Mutating a minibinder against a YkgJ family protein

The target is the YkgJ family cysteine cluster protein from a Thorarchaeota archaeon.

Target sequence: MPHRWKKSRKVLRFLRNTSGPSEKELQHLSSRHQPRDPSIHFECQKCGACCQDEEIVVTLTTFDIARLSQGLGLDTDGVLRAIDFYVVPEGEEIPEGLRDFPCIQTEQGPAYAALKKQSNGECIFLEDNLCMIHSIRPMACRAFPFYFSVENGTLHWGLNAKSDICPGLGTGPEVSREELERLGTEVTTVLNNHRAVVERWNETTKSPTAAGFIESILSFMFASSKKT

Starting binder: QDFKVLLIISMLDMKFMDDQGDVIMKLSDEVLEEIAEKLMDFKENNPPGSEVTIEVEDKDGKKHKIKAEITDDNKIELELQ

The predicted pose of the binder on its target:
Amino acid sequence: MPHRWKKSRKVLRFLRNTSGPSEKELQHLSSRHQPRDPSIHFECQKCGACCQDEEIVVTLTTFDIARLSQGLGLDTDGVLRAIDFYVVPEGEEIPEGLRDFPCIQTEQGPAYAALKKQSNGECIFLEDNLCMIHSIRPMACRAFPFYFSVENGTLHWGLNAKSDICPGLGTGPEVSREELERLGTEVTTVLNNHRAVVERWNETTKSPTAAGFIESILSFMFASSKKT
Amino acid sequence: QDFKVLLIISMLDMKFMDDQGDVIMKLSDEVLEEIAEKLMDFKENNPPGSEVTIEVEDKDGKKHKIKAEITDDNKIELELQ
């Protein structure tokens, strides 16, 4: 059976027709702190619950875009069929869940790059309740249901505002403090790199376009190894 | 600080990270920037088929060799030696 995302006729949804979504509709990472004791148990059940939630928008970093392109063999046009750019209306506040995520300047103004959703609100890569890109998930999907932040050089973690939908919490092995710190360090490194790239893109790019941003990332990707 | 250097730094992090969240090689920010500048120079000044080996030291003081090659489609292929 061909994958659903390969059948998509839409090439690109640069911008939404409406005002920015509510804070609940644009949640990538939000802060909710919980005590680290008692122990946390977690294992992804591969159930598709977070891929089915209409309020979750999976924002993408430069790392995620590159990984998607490399893992699926997508050129610029292919990547643009798998993502949308969500325009932030002029004068509106950034949704809380996206406060620490930079907007990319495009031909339609500041926007977030995110995984495309089907008309039913489900992630484009969800098929038969399975994520078809689970091994190359965006960092937001890899981090979920956890939330990470750094304050004054100190890593903090908690549960995402939408964590209550995740049946993997309370299931599986204990997640050690060291495992969370490694994941959080990786997530925040990727986010910091993305922020730096976007800020420089916004400062220096004349006539920025969503397609141009994607093309720039793909132009500097490393080639895949041919040894398998 | 160059936009291209920042992109290459991101790609270096991707290359040396796996799906389980482990980091294969732990490089300081200064070393990553130095490598990214060298790779940008290498790509801009050399034809396909060119190779270079870059020696680096990770945060633990362990030395690594990174081989870079320009492919026929004008991309960099990296291999940890």

All structures and binding changes here are computed from predicted interfaces, not measured.

1. Q: Binder Leu78, on strand 3, rests against target Phe222. Is Leu78Phe expected to increase affinity? A: No; a decrease is expected, so the starting design remains the incumbent, the best so far. The new ring still meets Phe222, but binder Ile8 no longer does. The extra bulk may disturb the packing there.

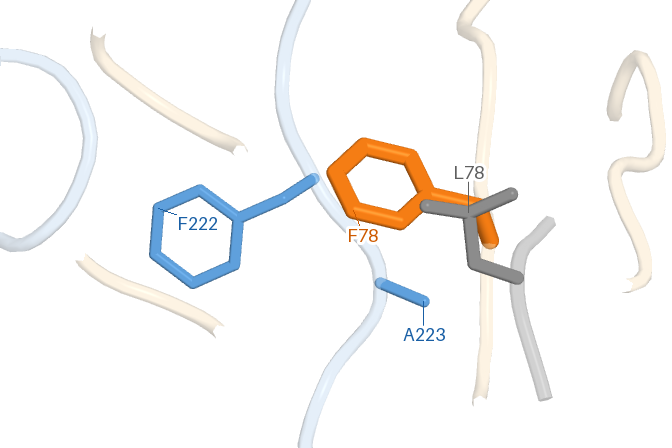
Leu78Phe beside target Phe222 and Ala223, with the old side chain gray, the new one orange and target residues blue. In every panel, a dashed line is a polar contact in that particular model; a bond that most other predictions lack is treated as absent in the text.

2. Q: On binder helix 1, Lys4 touches target Phe220 and Ile9 grazes target Asn193; Gly21 and Asp22, on helix 2, have no steady partners. True or false: the Lys4Ser, Ile9Leu, Gly21Arg, Asp22Arg variant is predicted to bind about as well as the incumbent? A: False; predicted binding is far worse. The binder cannot be placed reliably, and no single mutation can be blamed.

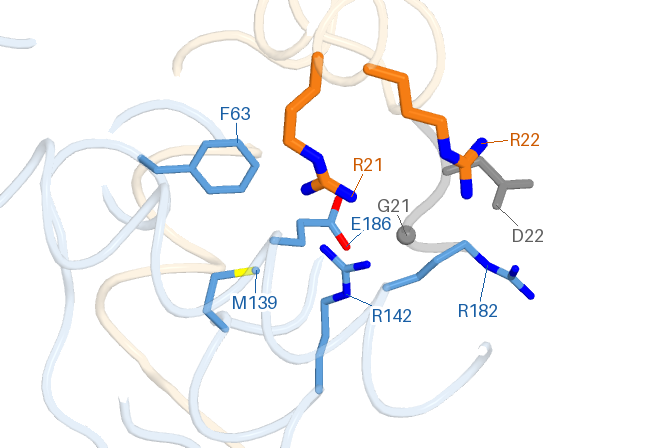
Gly21Arg and Asp22Arg, overlaid on the earlier pose, with target Phe63, Met139, Arg142, Arg182 and Glu186.

3. Q: Binder Ile8, on helix 1, lies against target Phe220 and Phe222. Is the Ile8Leu variant a weaker or stronger partner? A: Much weaker, the prediction suggests. No dependable binding arrangement emerges. Since the two residues are equal in size, side-chain shape probably matters beside these rings.

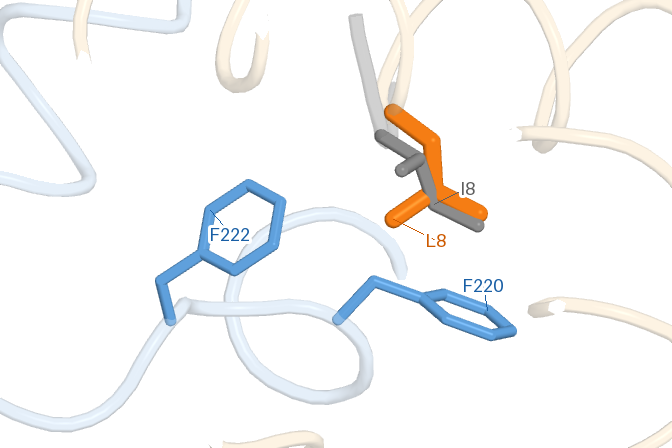
Ile8Leu with target Phe220 and Phe222.

4. Q: Binder Met14, on helix 1, contacts target Phe63, loop residue Gln20 has no steady partner, and Glu77, on strand 3, skims target Ala223 to Ser225. Up, down, or flat: predicted binding after Met14Ser, Gln20Leu and Glu77Ile? A: Sharply down. The binder's position becomes uncertain. Losing methionine's nonpolar surface is a plausible cause, though it is not isolated here.

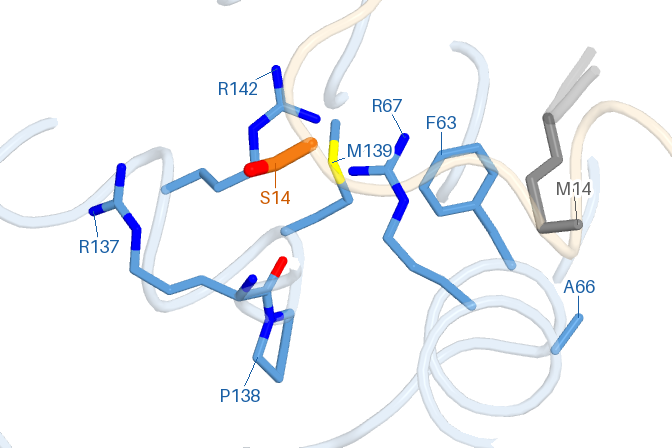
Met14Ser, overlaid on the earlier pose, with target residues including Phe63, Ala66 and Arg67.

5. Q: Binder Met11, on helix 1, reaches target Ala66, Met221 and Phe222. Is Met11Val expected to increase affinity? A: No; a large decrease is expected. There is no trustworthy model of the complex. Short, branched valine probably cannot span the distance between the target's helix and loop.

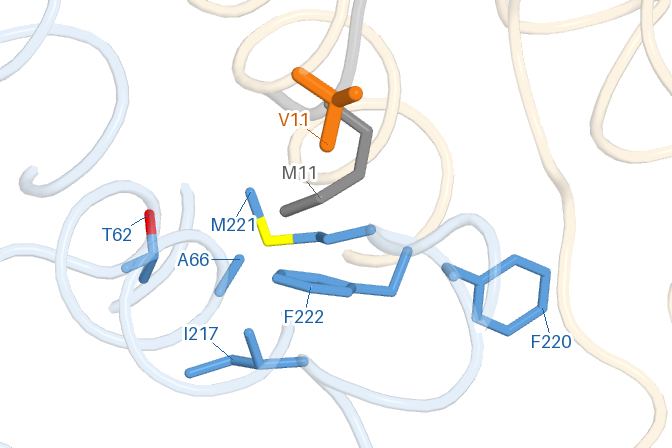
Met11Val among target residues including Ala66, Met221 and Phe222.

6. Q: Binder Lys4 touches target Phe220, and Ile9 grazes target Asn193. On strand 3, binder Ile76 meets target Phe222 and shares a backbone hydrogen bond with target Ala223. True or false: Lys4Phe, Ile9Gly and Ile76Met leave predicted binding about equal? A: False; the variant is predicted to bind worse. Phe4 adds target Ser216, Gly9 has no steady contact, and Met76 keeps the backbone bond but leaves Phe222. Binder Phe3, Leu7 and Ile8 also lose contacts, perhaps because glycine loosens their helix.

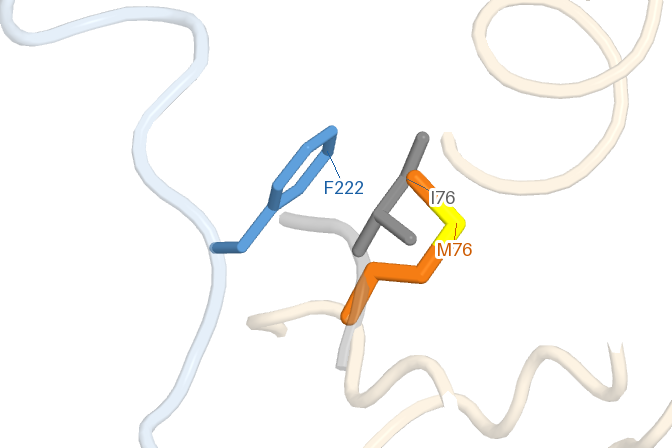
Ile76Met beside target Phe222.

7. Q: On binder helix 1, Phe3 sits among target Val197, Arg200, Trp201 and Ser216, Lys4 meets target Phe220, and Met17 brushes target Glu186. Do Phe3Tyr, Lys4Ile and Met17Asn make a weaker or stronger partner? A: A far weaker one, as modelled. The variant finds no convincing placement. Tyrosine's hydroxyl may be costly to bury, although the other mutations could contribute.

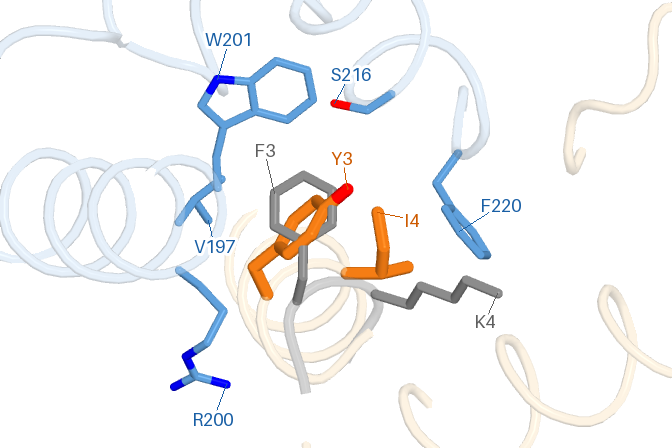
Phe3Tyr and Lys4Ile with target Val197, Arg200, Trp201, Ser216 and Phe220.

8. Q: On helix 1, binder Leu6 covers target Ala196, Val197 and Arg200, while binder Lys4, Ile9 and Met11 have the contacts already described. Up, down, or flat: predicted binding after Lys4Glu, Leu6Ala, Ile9Lys and Met11Leu? A: Down. The binder shifts, and its Ile76 loses both packing and backbone bond. Glu4 and Lys9 only skim the target, Ala6 loses target Arg200, and Leu11 retains only target Phe222. Shorter side chains at 6 and 11 may seat the helix less securely.

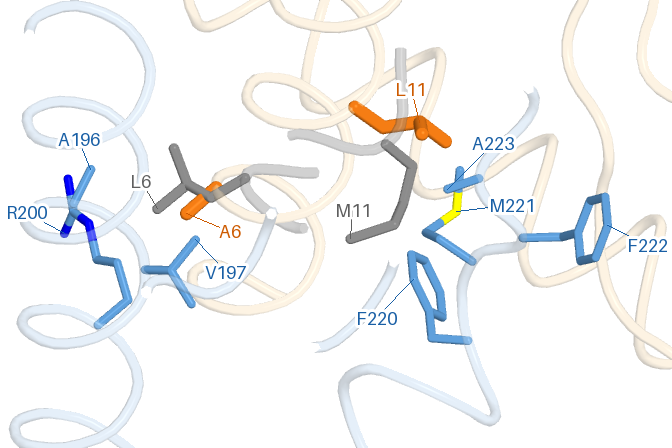
Met11Leu and Leu6Ala with target residues including Ala196, Val197, Arg200 and Phe222.

9. Q: Binder Glu79, on strand 3, makes no lasting target contact. Is Glu79Asp expected to increase affinity? A: No; essentially no change is expected, and the incumbent stays. Aspartate also lacks a partner and keeps the charge, which probably explains the tolerance despite small contact changes elsewhere.

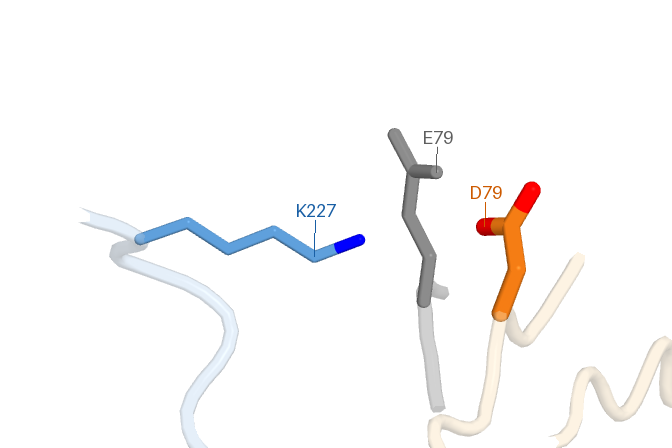
Glu79Asp with target Lys227.

10. Q: Binder Ile9 only grazes target Asn193. True or false: the Ile9Lys variant and the incumbent are predicted to bind about equally? A: False; the variant is predicted to bind better and becomes the incumbent. Lys9 hydrogen-bonds to Asn193, suggesting that a flexible donor suits this polar amide better than a hydrocarbon does.

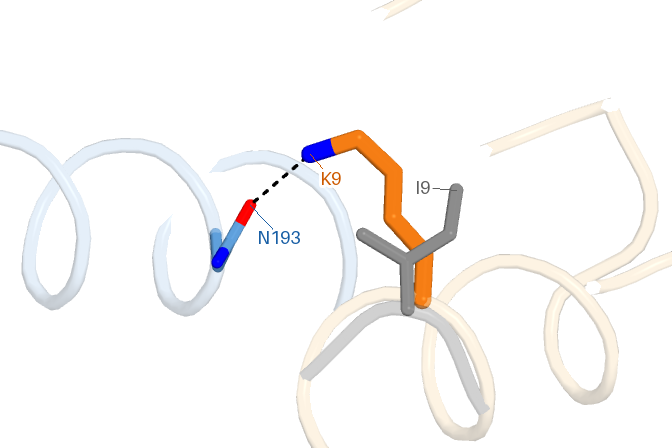
Ile9Lys beside target Asn193.

11. Q: Binder Asp13, on helix 1, touches target Thr189 and hydrogen-bonds to target Asn193. Binder Glu44 (helix 3) and Ile66 (strand 2) have no steady partners. Do Asp13Tyr, Glu44Gln and Ile66Met make a weaker or stronger partner? A: A much stronger one, by prediction, and all three are carried forward. Tyr13 lies against target Phe63, Thr189 and Asn193. Binder Ser10 now hydrogen-bonds to Asn193, which binder Lys9 releases, and touches target Thr62; binder Met14 gains target Arg67. The ring's broad surface is the likeliest cause, since Gln44 and Met66 still lack contacts, but it is not tested alone.

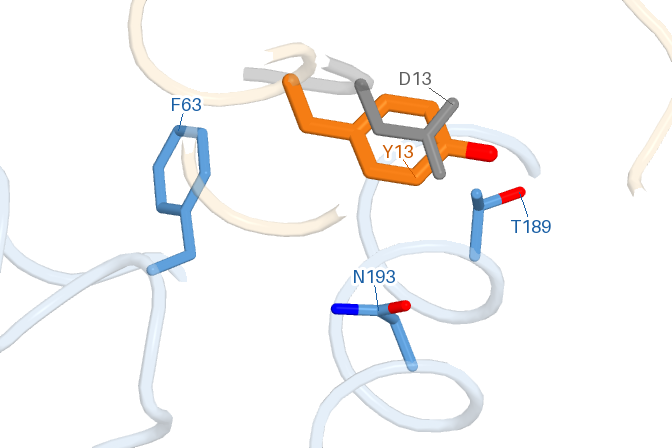
Asp13Tyr with target Phe63, Thr189 and Asn193.

12. Q: The backbone of binder Gln1, in the opening loop, hydrogen-bonds to target Arg200; binder Phe3 and Tyr13 pack as described. Up, down, or flat: predicted binding after Gln1Tyr, Phe3Tyr and Tyr13Gln? A: Far down. Tyr1 keeps the backbone bond, but Tyr3 loses target Val197 and Ser216. Gln13 touches target Phe63 and bonds to target Asn193 while losing target Thr189. Poorer packing at both 3 and 13 may be responsible.

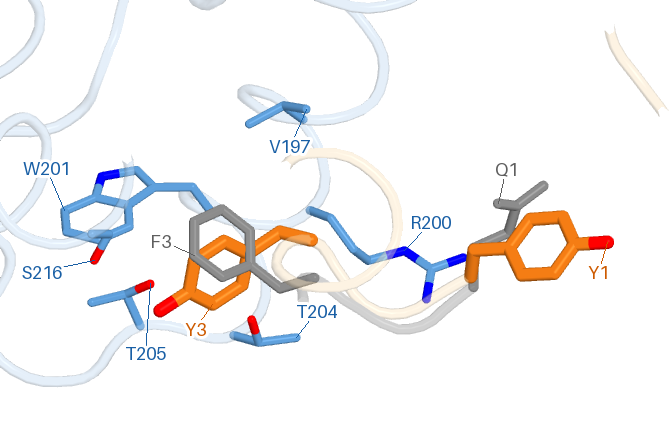
Phe3Tyr and Gln1Tyr with target residues including Val197, Arg200, Trp201 and Ser216.

13. Q: Binder Phe3 fills the site beside target Trp201, while binder Leu12 (helix 1) and Ile76 both meet target Phe222. Are Phe3Met, Leu12Val and Ile76Ser expected to increase affinity? A: No; a steep decrease is expected. The complex is too uncertain to show new contacts. Trimming two hydrophobic patches at once is probably too much.

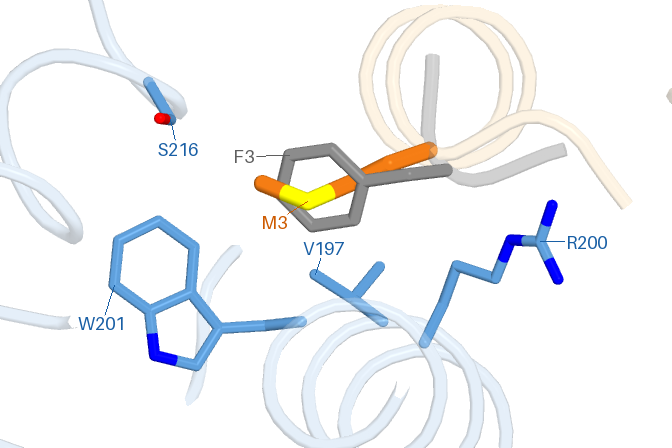
Phe3Met with target Val197, Arg200, Trp201 and Ser216.

14. Q: Binder Met25, on helix 2, lies across target Thr185, Glu186 and Thr189. True or false: Met25Leu leaves predicted binding about equal? A: False; predicted binding is much worse. Leu25 holds no steady contact, and binder Ser10, Met14 and Lys75 lose contacts too. Methionine's longer, unbranched chain seems necessary to reach this target helix.

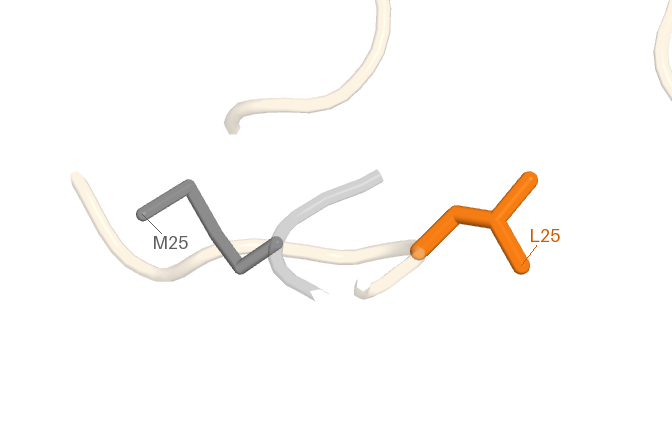
Met25Leu, with the old binder overlaid on the new pose and no target residue near enough to draw.

15. Q: Binder Ile8 still contacts target Phe220 and Phe222. Is the Ile8Met variant a weaker or stronger partner? A: Far weaker, as computed. Met8 keeps only Phe222, and the binder's Ser10, Tyr13 and Met14 lose target Thr62, Phe63 and Gln70, respectively. The change seems to unsettle packing along helix 1, outweighing a new salt bridge from binder Asp22 to target Arg182.

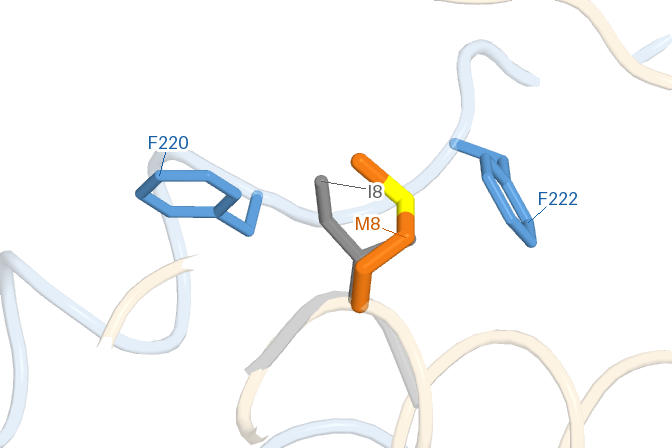
Ile8Met with target Phe220 and Phe222.

16. Q: Binder Leu6 covers target Ala196, Val197 and Arg200; Met14 now spans target Phe63, Ala66, Arg67 and Gln70; and Lys75, on strand 3, touches target Ala223. Up, down, or flat: predicted binding after Leu6Ile, Met14Leu and Lys75Leu? A: Down by a wide margin. No reliable placement remains. All three replacements are hydrophobic, so that property alone appears insufficient.

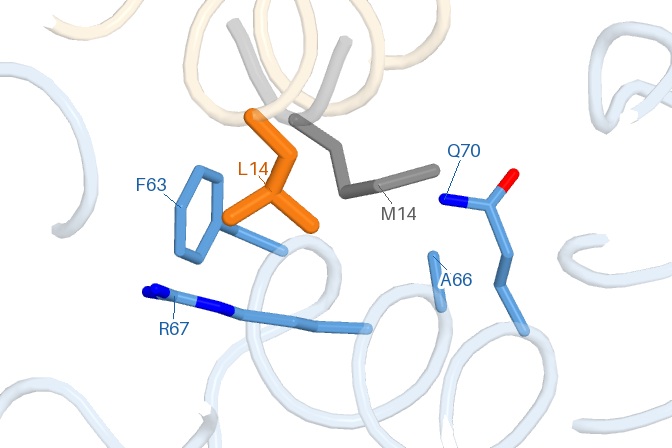
Met14Leu, overlaid on the earlier pose, with target Phe63, Ala66, Arg67 and Gln70.

17. Q: Binder Phe3, Leu12, Met14 and Lys75 occupy sites at target Trp201, Phe222, Phe63 and Ala223, respectively. Are Phe3Glu, Leu12Ile, Met14Gln and Lys75Gln expected to increase affinity? A: No; a large drop is expected. The binding arrangement is unresolved. A charge at 3 and an amide at 14 probably suit these largely nonpolar sites poorly, though their effects cannot be separated.

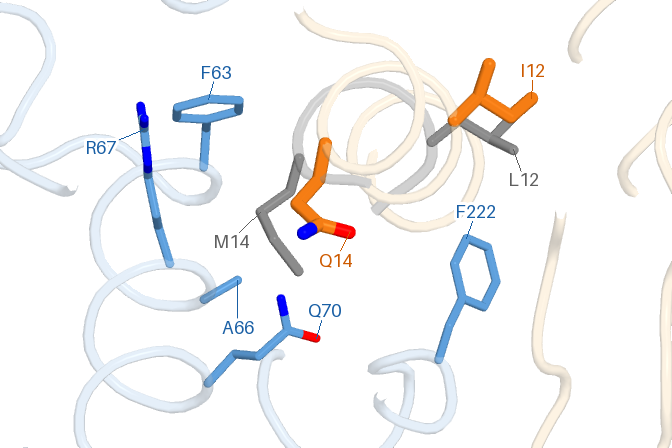
Met14Gln and Leu12Ile, overlaid on the earlier pose, with target Phe63, Ala66, Arg67, Gln70 and Phe222.

18. Q: Binder Gln1 bonds to target Arg200, Ile8 meets target Phe220 and Phe222, Ser10 touches target Thr62 and bonds to target Asn193, and Glu77 skims target Ala223 and Ser225. True or false: Gln1Met, Ile8Met, Ser10Ala and Glu77Ala leave predicted binding about equal? A: False; the variant is predicted to bind better and becomes the incumbent. Met1 keeps the backbone bond, Met8 touches both rings, Ala10 keeps Thr62 without the hydrogen bond, and Ala77 brushes Ala223. Ile8Met alone fares badly in round 15, so its effect seems to depend on its companions. Alanine may steady helix 1, but the contacts do not explain the gain.

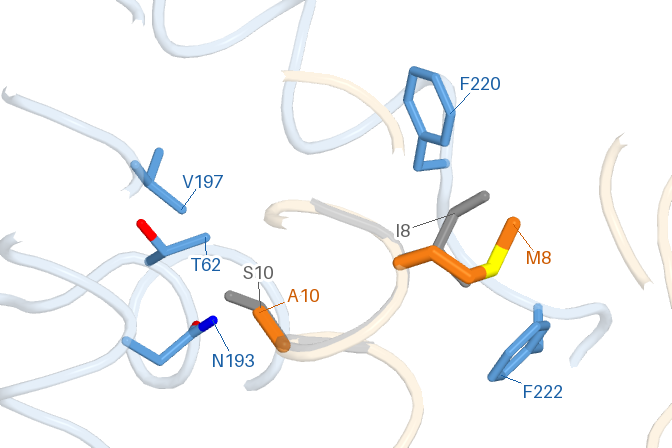
Ser10Ala and Ile8Met with target Thr62, Asn193, Val197, Phe220 and Phe222.

The round 18 design is the best overall and is predicted to bind far better than the start. It carries Gln1Met, Ile8Met, Ile9Lys, Ser10Ala, Asp13Tyr, Glu44Gln, Ile66Met and Glu77Ala.

Final binder: MDFKVLLMKAMLYMKFMDDQGDVIMKLSDEVLEEIAEKLMDFKQNNPPGSEVTIEVEDKDGKKHKMKAEITDDNKIALELQ

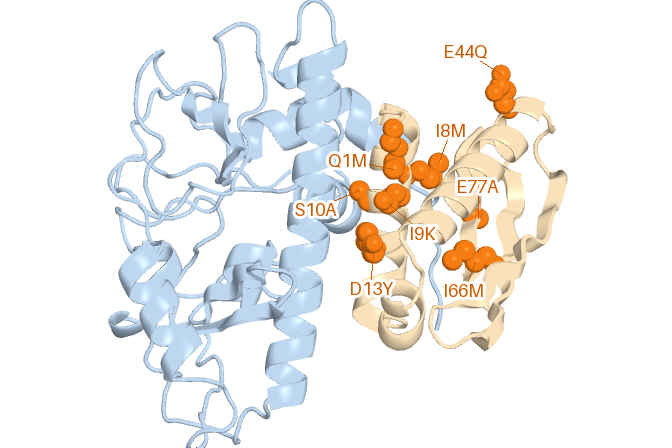
The final complex, with the target pale blue, the binder pale orange and side chains that differ from the start as orange spheres.

For this target, the predictions favor a binder whose first helix presents a closely fitted hydrophobic face. That means Phe3 beside target Val197 and Trp201, leucines at 6 and 7, and long, flexible methionines at 11 and 14 near target Ala66. They also favor an aromatic residue at 13 against target Phe63 and Thr189, and methionine at 25. Position 10 stays small, and lysine helps at 9, although its hydrogen bond does not persist.

Nonpolar binder residues 8, 11, 12, 76 and 78 surround target Phe222, supported by the backbone bond from 76 to target Ala223. In the final model, binder Asp18 adds salt bridges to target Arg67 and Arg142.

The predictions discourage shortening the hydrophobic anchors or making them polar, though much of that evidence comes from combined mutations. They also disfavor seemingly mild swaps such as Ile8Leu, Met25Leu and Leu78Phe, and accept methionine at 8 only alongside other changes.